Reading a nanobody interface with a DUF429 protein

An aspartate in a loop of the target, a DUF429 domain-containing protein from Bacteroidota, meets a lysine and an arginine from the starting nanobody. Elsewhere in the site lies a patch of aromatic rings and methionine. All structures and binding effects here are computed predictions, not measurements.

Target sequence: MRVAGIDYGSKHAGTTVVAGFNGSSITLVQSAKKEDADLFILKWARQYHPAFIFLDAPLSLPGKYRYPDHYEDYFYRKADRALGAMSPMFLGGLSARAMQLAEQLRAMNIEVWEAYPAYLAKILELGPERYKKREEDIPAIRQQLEAHLPEGCCPERVSSWHQIDALLALITGLRYSRKEHLTFGQVEEGLIIV

Starting nanobody: QVQLVESGGGLVQAGGSLRLSCAASGFTSSIIATHWYRQAPGKEREWVAAIMSITGITHYADSVKGRFTISRDNAKNTVYLQMNSLKPEDTAVYYCNVQKLIGKRTYEEYWGQGTQVTVSS

This is the structural model for those sequences.
């Protein structure tokens, strides 16, 4: 079963990373500067044909907008509050882009879930004083991730926190496939998988 | 050290007005949103209003729409809540809440100590 994790970045910054697992190896691919990150993901998905994508971006809005009698929070989903994730409403166009991209990927028969690498990093005990603090700590964090990936599959060259977060999103997908994942939030408002 | 200090609370008769201030210190330019919350005795804290730091877009709870106005003075690093047409139901401790973005999509939040608003009939 092919699964992918995606660290979803600004549209043209060249910071969007896809980590794909095909059952035997993991590949990391990254968008280029000035490249449309959404078209990059769609082109990659057409070629790779993943069954699941775990995307690090909001895939829904707070329930207040669809179910105003059942939700009171205009800014945060219950999943956001549980994890310390920033409101979908405060991320500029990222939430809108992610929701549109997810719709397009689902039209290609790809199952798309929202991941949150920052909380998984806490669960895996990567260390709040090291994770996403200094680039010199990336090799040590990469080595810790080896224990959470299929044996012998961890990419040797990991040089950015974007690549680490894509691998964490992929690990979320592997945990999901083994039923070892955590689920936060409510179905009607949107779930975050960790 | 990050600090939020609310001021402007007090006793006012129904129909009156108050302006609350939330002065922030120890922050850089990374504040994303400022909120006002309130808590009446024996009740849960409820959200009142918010302002986005960059866009200035404002949002209000239904119970205060048309009566309360949130605004920001970026030069003074201060957010205001103008409260008009006050009702006894507005009696509460009012708290300033600031949300700061960490990395791509993680937040930290900070709370002030609160300022008492009492509306008598």

Numbering runs sequentially along each chain, without an antibody scheme. The binder's third binding loop, CDR3, sets Lys104 and Arg105 against target Asp56, while CDR1, CDR2 and framework Trp47 cover target Tyr74, Phe75 and Phe90. Every substitution is in the binder, and each trial is compared with the template, the best design so far.

1. Would Ala33Ser + Glu109Val be a stronger or a weaker candidate for binding? Prediction: much weaker, it seems. The variant has no reliable bound arrangement. In the template, Ala33 of CDR1 rests on target Phe90, and Glu109 of CDR3 forms a salt bridge with target Arg81. Serine brings a hydroxyl to a nonpolar contact and valine removes the charge, so either could contribute.

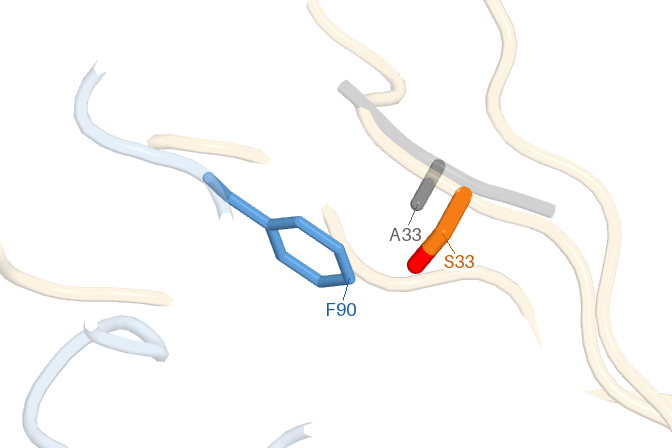
Ala33Ser beside target Phe90, with the old side chain gray, the new one orange and the target's residues blue. In every panel, a dashed line is a polar contact in that particular model; the text counts only contacts that most of the models share.

2. Does Ile32Val + Gln99Asp + Tyr107Arg improve binding? Prediction: yes, an improvement. In CDR1, the smaller Val32 still contacts target Met86 and Phe90. In CDR3, Asp99 keeps the hydrogen bond to target Tyr76 but shifts its packing to Met86. Arg107 retains a backbone hydrogen bond with target Gly84, yet replaces a hydrogen bond to Arg81 with a meeting of like charges. Binder Lys104 gains contact with target Leu94, and the Glu109 salt bridge disappears, so that bridge seems dispensable. These mixed changes do not readily explain the gain. All three substitutions enter the template.

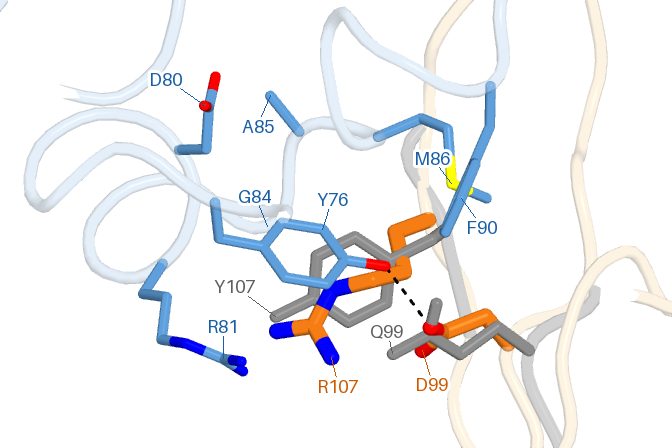
Tyr107Arg and Gln99Asp near target Tyr76, Arg81, Gly84 and Met86.

3. Would Met52Pro + Arg105Lys be expected to raise or lower binding? Prediction: lower it sharply, most likely. No convincing complex emerges. Template Arg105 forms salt bridges with target Asp56 and Glu114 and lies against Ala57, Pro58, Leu91 and Tyr116. Lysine keeps the charge but lacks the broad, flat guanidinium group suited to bridging acids. Proline may also distort CDR2, where Met52 touches target Phe90.

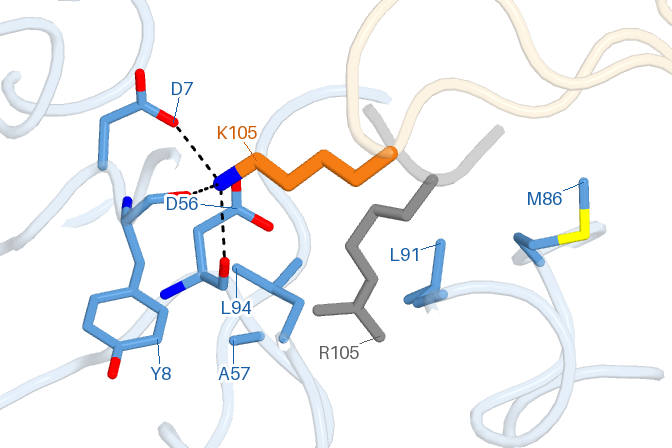
Arg105Lys with target Asp56, Ala57, Met86 and Leu91.

4. Does His59Arg + Asp99Glu + Thr106Gly undermine what the template does well? Prediction: yes, it binds less well. Arg59 in CDR2 still rests on target Phe75, and Glu99 still hydrogen-bonds to Tyr76, now packing there instead of on Met86. Gly106 in CDR3 loses threonine's hydrogen bond to target Tyr116 and only grazes the surface. That loss, with a more flexible loop, is a plausible cause, though untested alone.

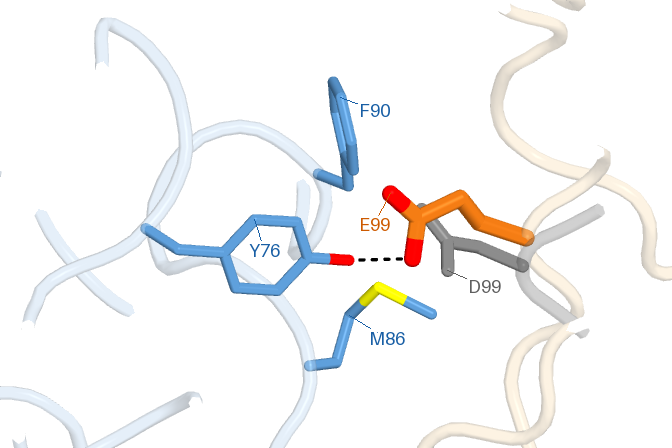
Asp99Glu beside target Tyr76, Met86 and Phe90.

5. Is Lys104Arg + Arg105Tyr worth pursuing for binding? Prediction: no, it binds far worse. Its placement on the target becomes uncertain. Template Lys104 pairs with target Asp7 and Asp56 and hydrogen-bonds to the backbone of Tyr8 and Asp56. A bulkier arginine may fit there poorly, while neutral tyrosine at 105 cannot form the salt bridges to Asp56 and Glu114.

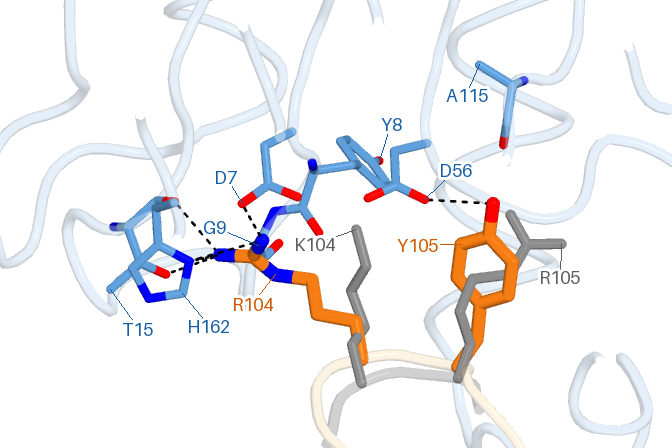
Arg105Tyr and Lys104Arg near target Asp7, Tyr8, Asp56 and Ala115.

6. Is His59Asn + Arg105Trp + Arg107Tyr a stronger or a weaker candidate? Prediction: far weaker, it seems. No dependable binding geometry is found. Asparagine removes the ring that meets target Phe75, and tryptophan puts uncharged bulk where arginine pairs with acids. Tyr107 is accommodated in the starting design, so suspicion falls more on the other two changes.

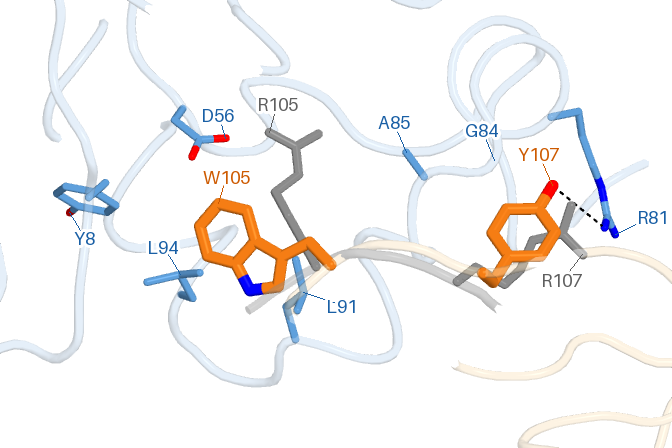
Arg105Trp and Arg107Tyr with target Asp56, Arg81, Gly84 and Leu91.

7. Does Ser30Asn + Ser53Thr + Arg107Tyr represent an improvement? Prediction: no; binding is about the same. Positions 30 in CDR1 and 53 in CDR2 make no lasting target contact before or after. Tyr107 regains its hydrogen bond to target Arg81 and its packing on Gly84 and Ala85. Meanwhile, binder Asp99 leaves target Met86 and Lys104 leaves Leu94, perhaps offsetting that benefit. The template keeps Arg107.

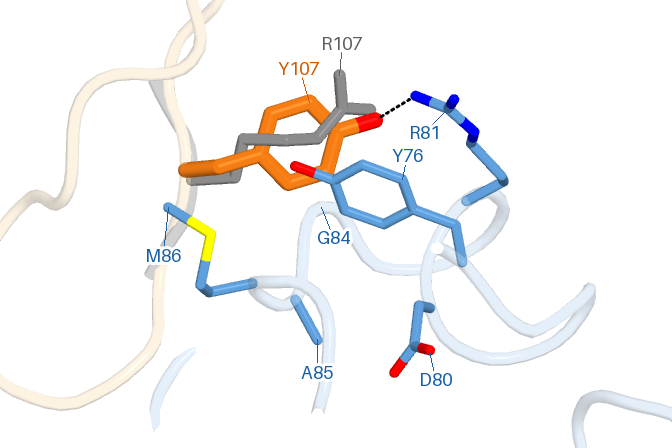
Arg107Tyr beside target Tyr76, Arg81, Gly84, Ala85 and Met86.

8. Would Ala33Leu + Met52Thr + Leu101Gln raise or lower binding? Prediction: neither; it would likely leave binding much as it is. Leu33 reaches beyond target Phe90 to Phe75 and Tyr76, Thr52 touches Phe75 as well as Phe90, and Gln101 in CDR3 stays on Met86. Binder Arg105 adds a backbone hydrogen bond to target Tyr116, while Asp99 loses touch with Met86. Placing more polar groups on a greasy surface may cancel the extra packing. The template stands.

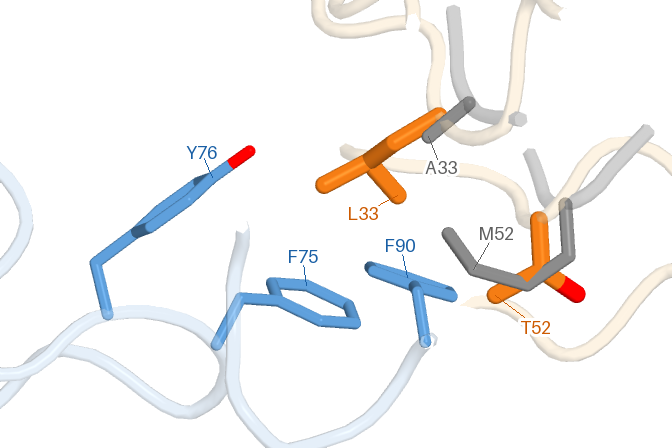
Ala33Leu and Met52Thr against target Phe75, Tyr76 and Phe90.

9. Does Asp99Asn + Leu101Glu undermine the template or build on it? Prediction: it undermines it severely. The variant finds no well-defined position. Both template residues touch target Met86, and Asp99 hydrogen-bonds to Tyr76. Neutral glutamine works at 99 in the starting design and is tolerated at 101 in trial 8, so a new charge against methionine at 101 is the likelier problem.

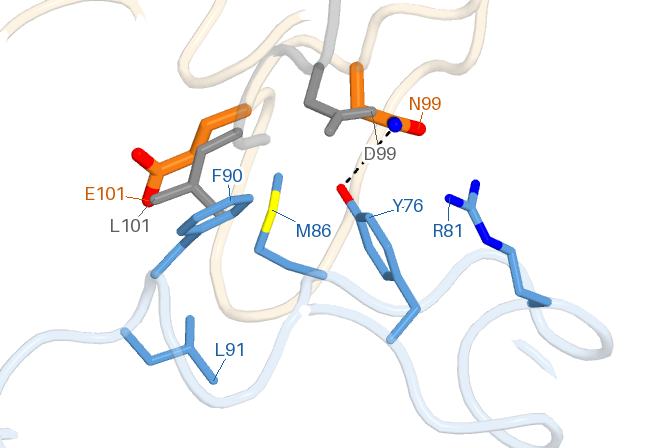
Asp99Asn and Leu101Glu near target Tyr76, Met86 and Phe90.

10. Is Arg105Phe + Arg107Leu worth pursuing? Prediction: no, binding is much poorer. No trustworthy complex results. Leucine would remove the like-charge encounter with target Arg81, but phenylalanine leaves Asp56 and Glu114 without their partner at 105. Hydrophobic bulk apparently does not compensate.

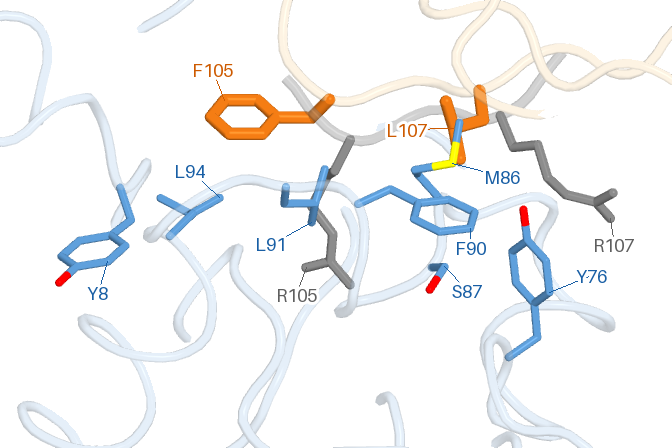
Arg105Phe and Arg107Leu, laid onto the template's pose, with target Tyr76, Met86 and Leu91.

11. Would Asp99Tyr + Arg105Ser + Arg107Gln make a stronger or a weaker candidate? Prediction: weaker by a wide margin. The binding arrangement is unresolved. Serine has neither the length nor the charge to replace arginine among the target's acids. Tyrosine at 99 may crowd target Tyr76, and the effect of Gln107 cannot be separated.

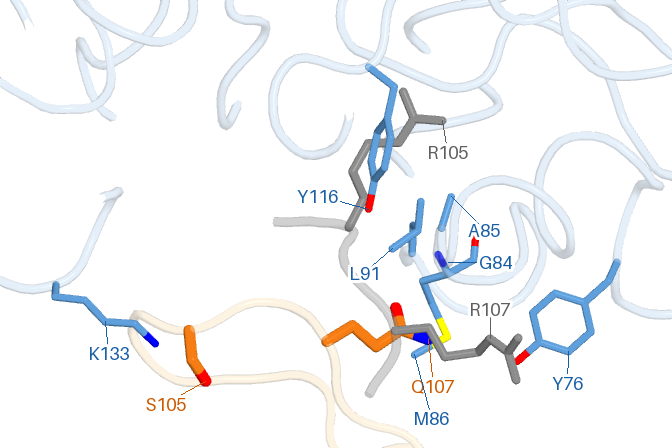
Arg105Ser and Arg107Gln, overlaid on the template's pose, near target Tyr76, Met86, Leu91 and Tyr116.

12. Does Asp99Leu + Arg105Lys + Thr106Arg improve binding? Prediction: no, a large regression. The model cannot place the variant with confidence. Leucine cannot make the hydrogen bond to target Tyr76, and Arg106 replaces the hydroxyl-bearing residue that meets Tyr116. Lys105 again accompanies a steep loss, hinting that positive charge alone is insufficient there.

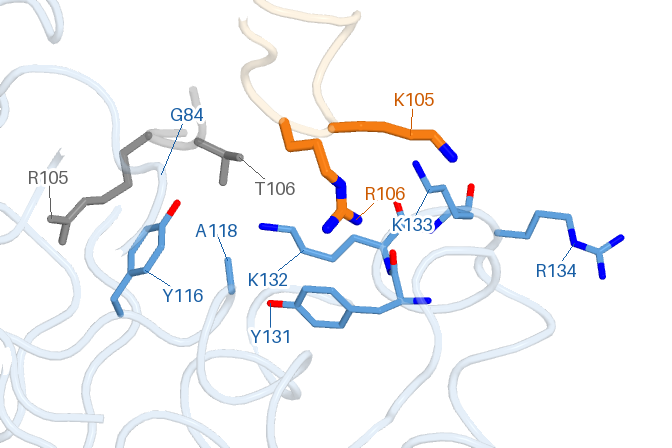
Arg105Lys and Thr106Arg, superimposed on the template's pose, with target Gly84, Tyr116 and Lys133.

13. Should Lys100Arg + Arg105Pro raise or lower binding? Prediction: lower it greatly, most likely. No credible bound structure appears. Lys100 in CDR3 only brushes target Met86, so its conservative replacement is the lesser suspect. Proline removes the charge at 105 and the backbone NH, potentially disrupting the main-chain hydrogen bonding with Met86 too.

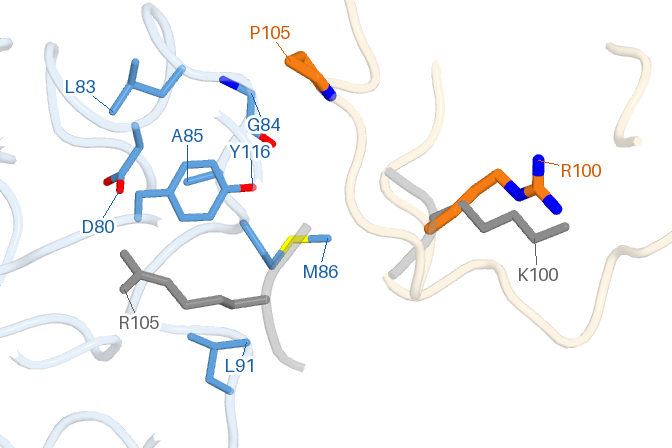
Arg105Pro and Lys100Arg, placed on the template's pose, near target Met86, Leu91 and Tyr116.

14. Does Asp99Trp + Lys104Tyr undermine the template's hold on the target? Prediction: yes, badly. The variant has no settled orientation, even with Arg105 intact. Tyrosine gives up the salt bridges to target Asp7 and Asp56, and tryptophan puts a large ring system where a short acid meets Tyr76. Either change could be responsible.

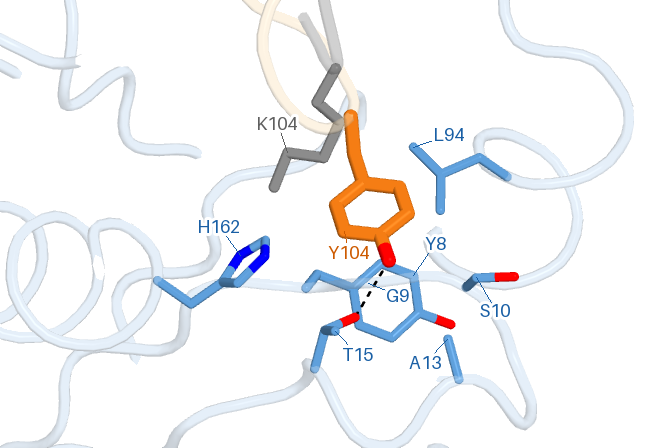
Lys104Tyr with target Tyr8, Gly9, Thr15 and Leu94.

15. Is Ala33Leu + Arg107Tyr worth pursuing for binding? Prediction: yes, it binds better. Leu33 trades target Phe90 for Phe75 and Tyr76, while binder Leu101 picks up Phe90. Tyr107 hydrogen-bonds to target Arg81, replacing the like-charge pairing, and adds packing on Gly84 and Ala85. Binder Arg105 exchanges its hydrogen bond to target Ala115 for one to Tyr116, and the Asp99 contact with Met86 and Lys104 contact with Leu94 fade. Each substitution has appeared in a neutral trial with other partners, so the gain may need both, or the retained Met52 and Leu101. Both enter the template.

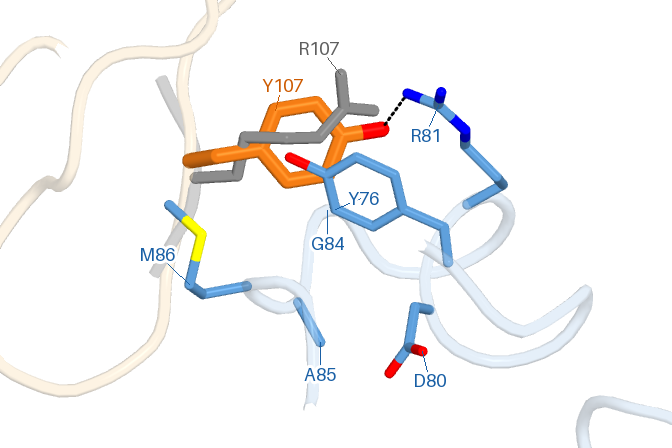
Arg107Tyr among target Tyr76, Arg81, Gly84, Ala85 and Met86.

16. Would Lys104His + Arg105Met + Thr106Trp be a stronger or a weaker candidate? Prediction: much weaker, it seems. Its fit to the target is undetermined. Mostly neutral histidine is a poor stand-in for the lysine paired with target Asp7. Methionine offers length without charge for Asp56 and Glu114, and tryptophan removes the hydroxyl that bonds to Tyr116.

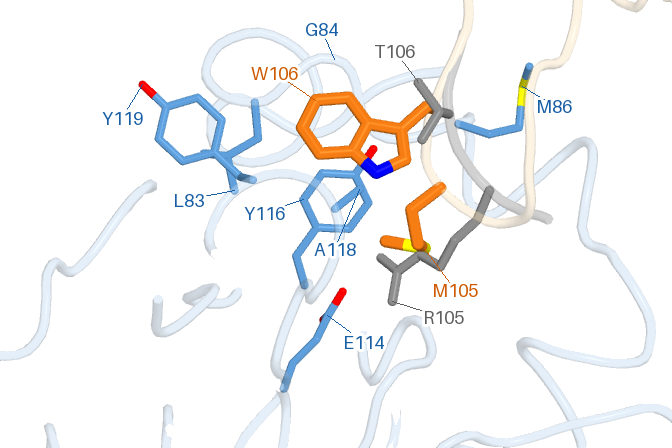
Arg105Met and Thr106Trp, laid onto the template's pose, near target Met86, Glu114 and Tyr116.

The best design overall comes from trial 15 and carries Ile32Val + Ala33Leu + Gln99Asp, with position 107 back at tyrosine. It is predicted to bind far better than the start, although its modelled interface is only moderately certain.

Final nanobody: QVQLVESGGGLVQAGGSLRLSCAASGFTSSIVLTHWYRQAPGKEREWVAAIMSITGITHYADSVKGRFTISRDNAKNTVYLQMNSLKPEDTAVYYCNVDKLIGKRTYEEYWGQGTQVTVSS

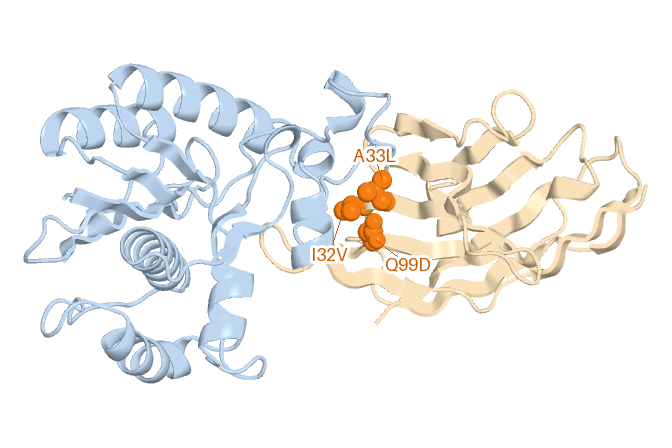
The whole final complex, with the target pale blue, the binder pale orange and side chains that differ from the start as orange spheres.

What does this target want? The predictions favor a CDR3 with Lys104 toward target Asp7, Arg105 between Asp56 and Glu114, and the Thr106 hydroxyl at Tyr116. Arginine at 105 has the most consistent support: every variant replacing it fares far worse, though each carries other substitutions too. At binder position 99, a compact hydrogen-bonding side chain suits target Tyr76. At 107, tyrosine packs along target Gly84 to Met86 and bonds to Arg81, although arginine is tolerated.

For the target's Tyr74, Phe75, Tyr76, Met86 and Phe90, the predictions favor a largely nonpolar cover from binder Val32, Leu33, Trp47, Ala50, Met52, His59 and Leu101. They argue against replacing Lys104, Arg105 or Thr106, and more tentatively against bulky hydrophobic residues at 99, a negative charge at 101, serine at 33 and proline at 52.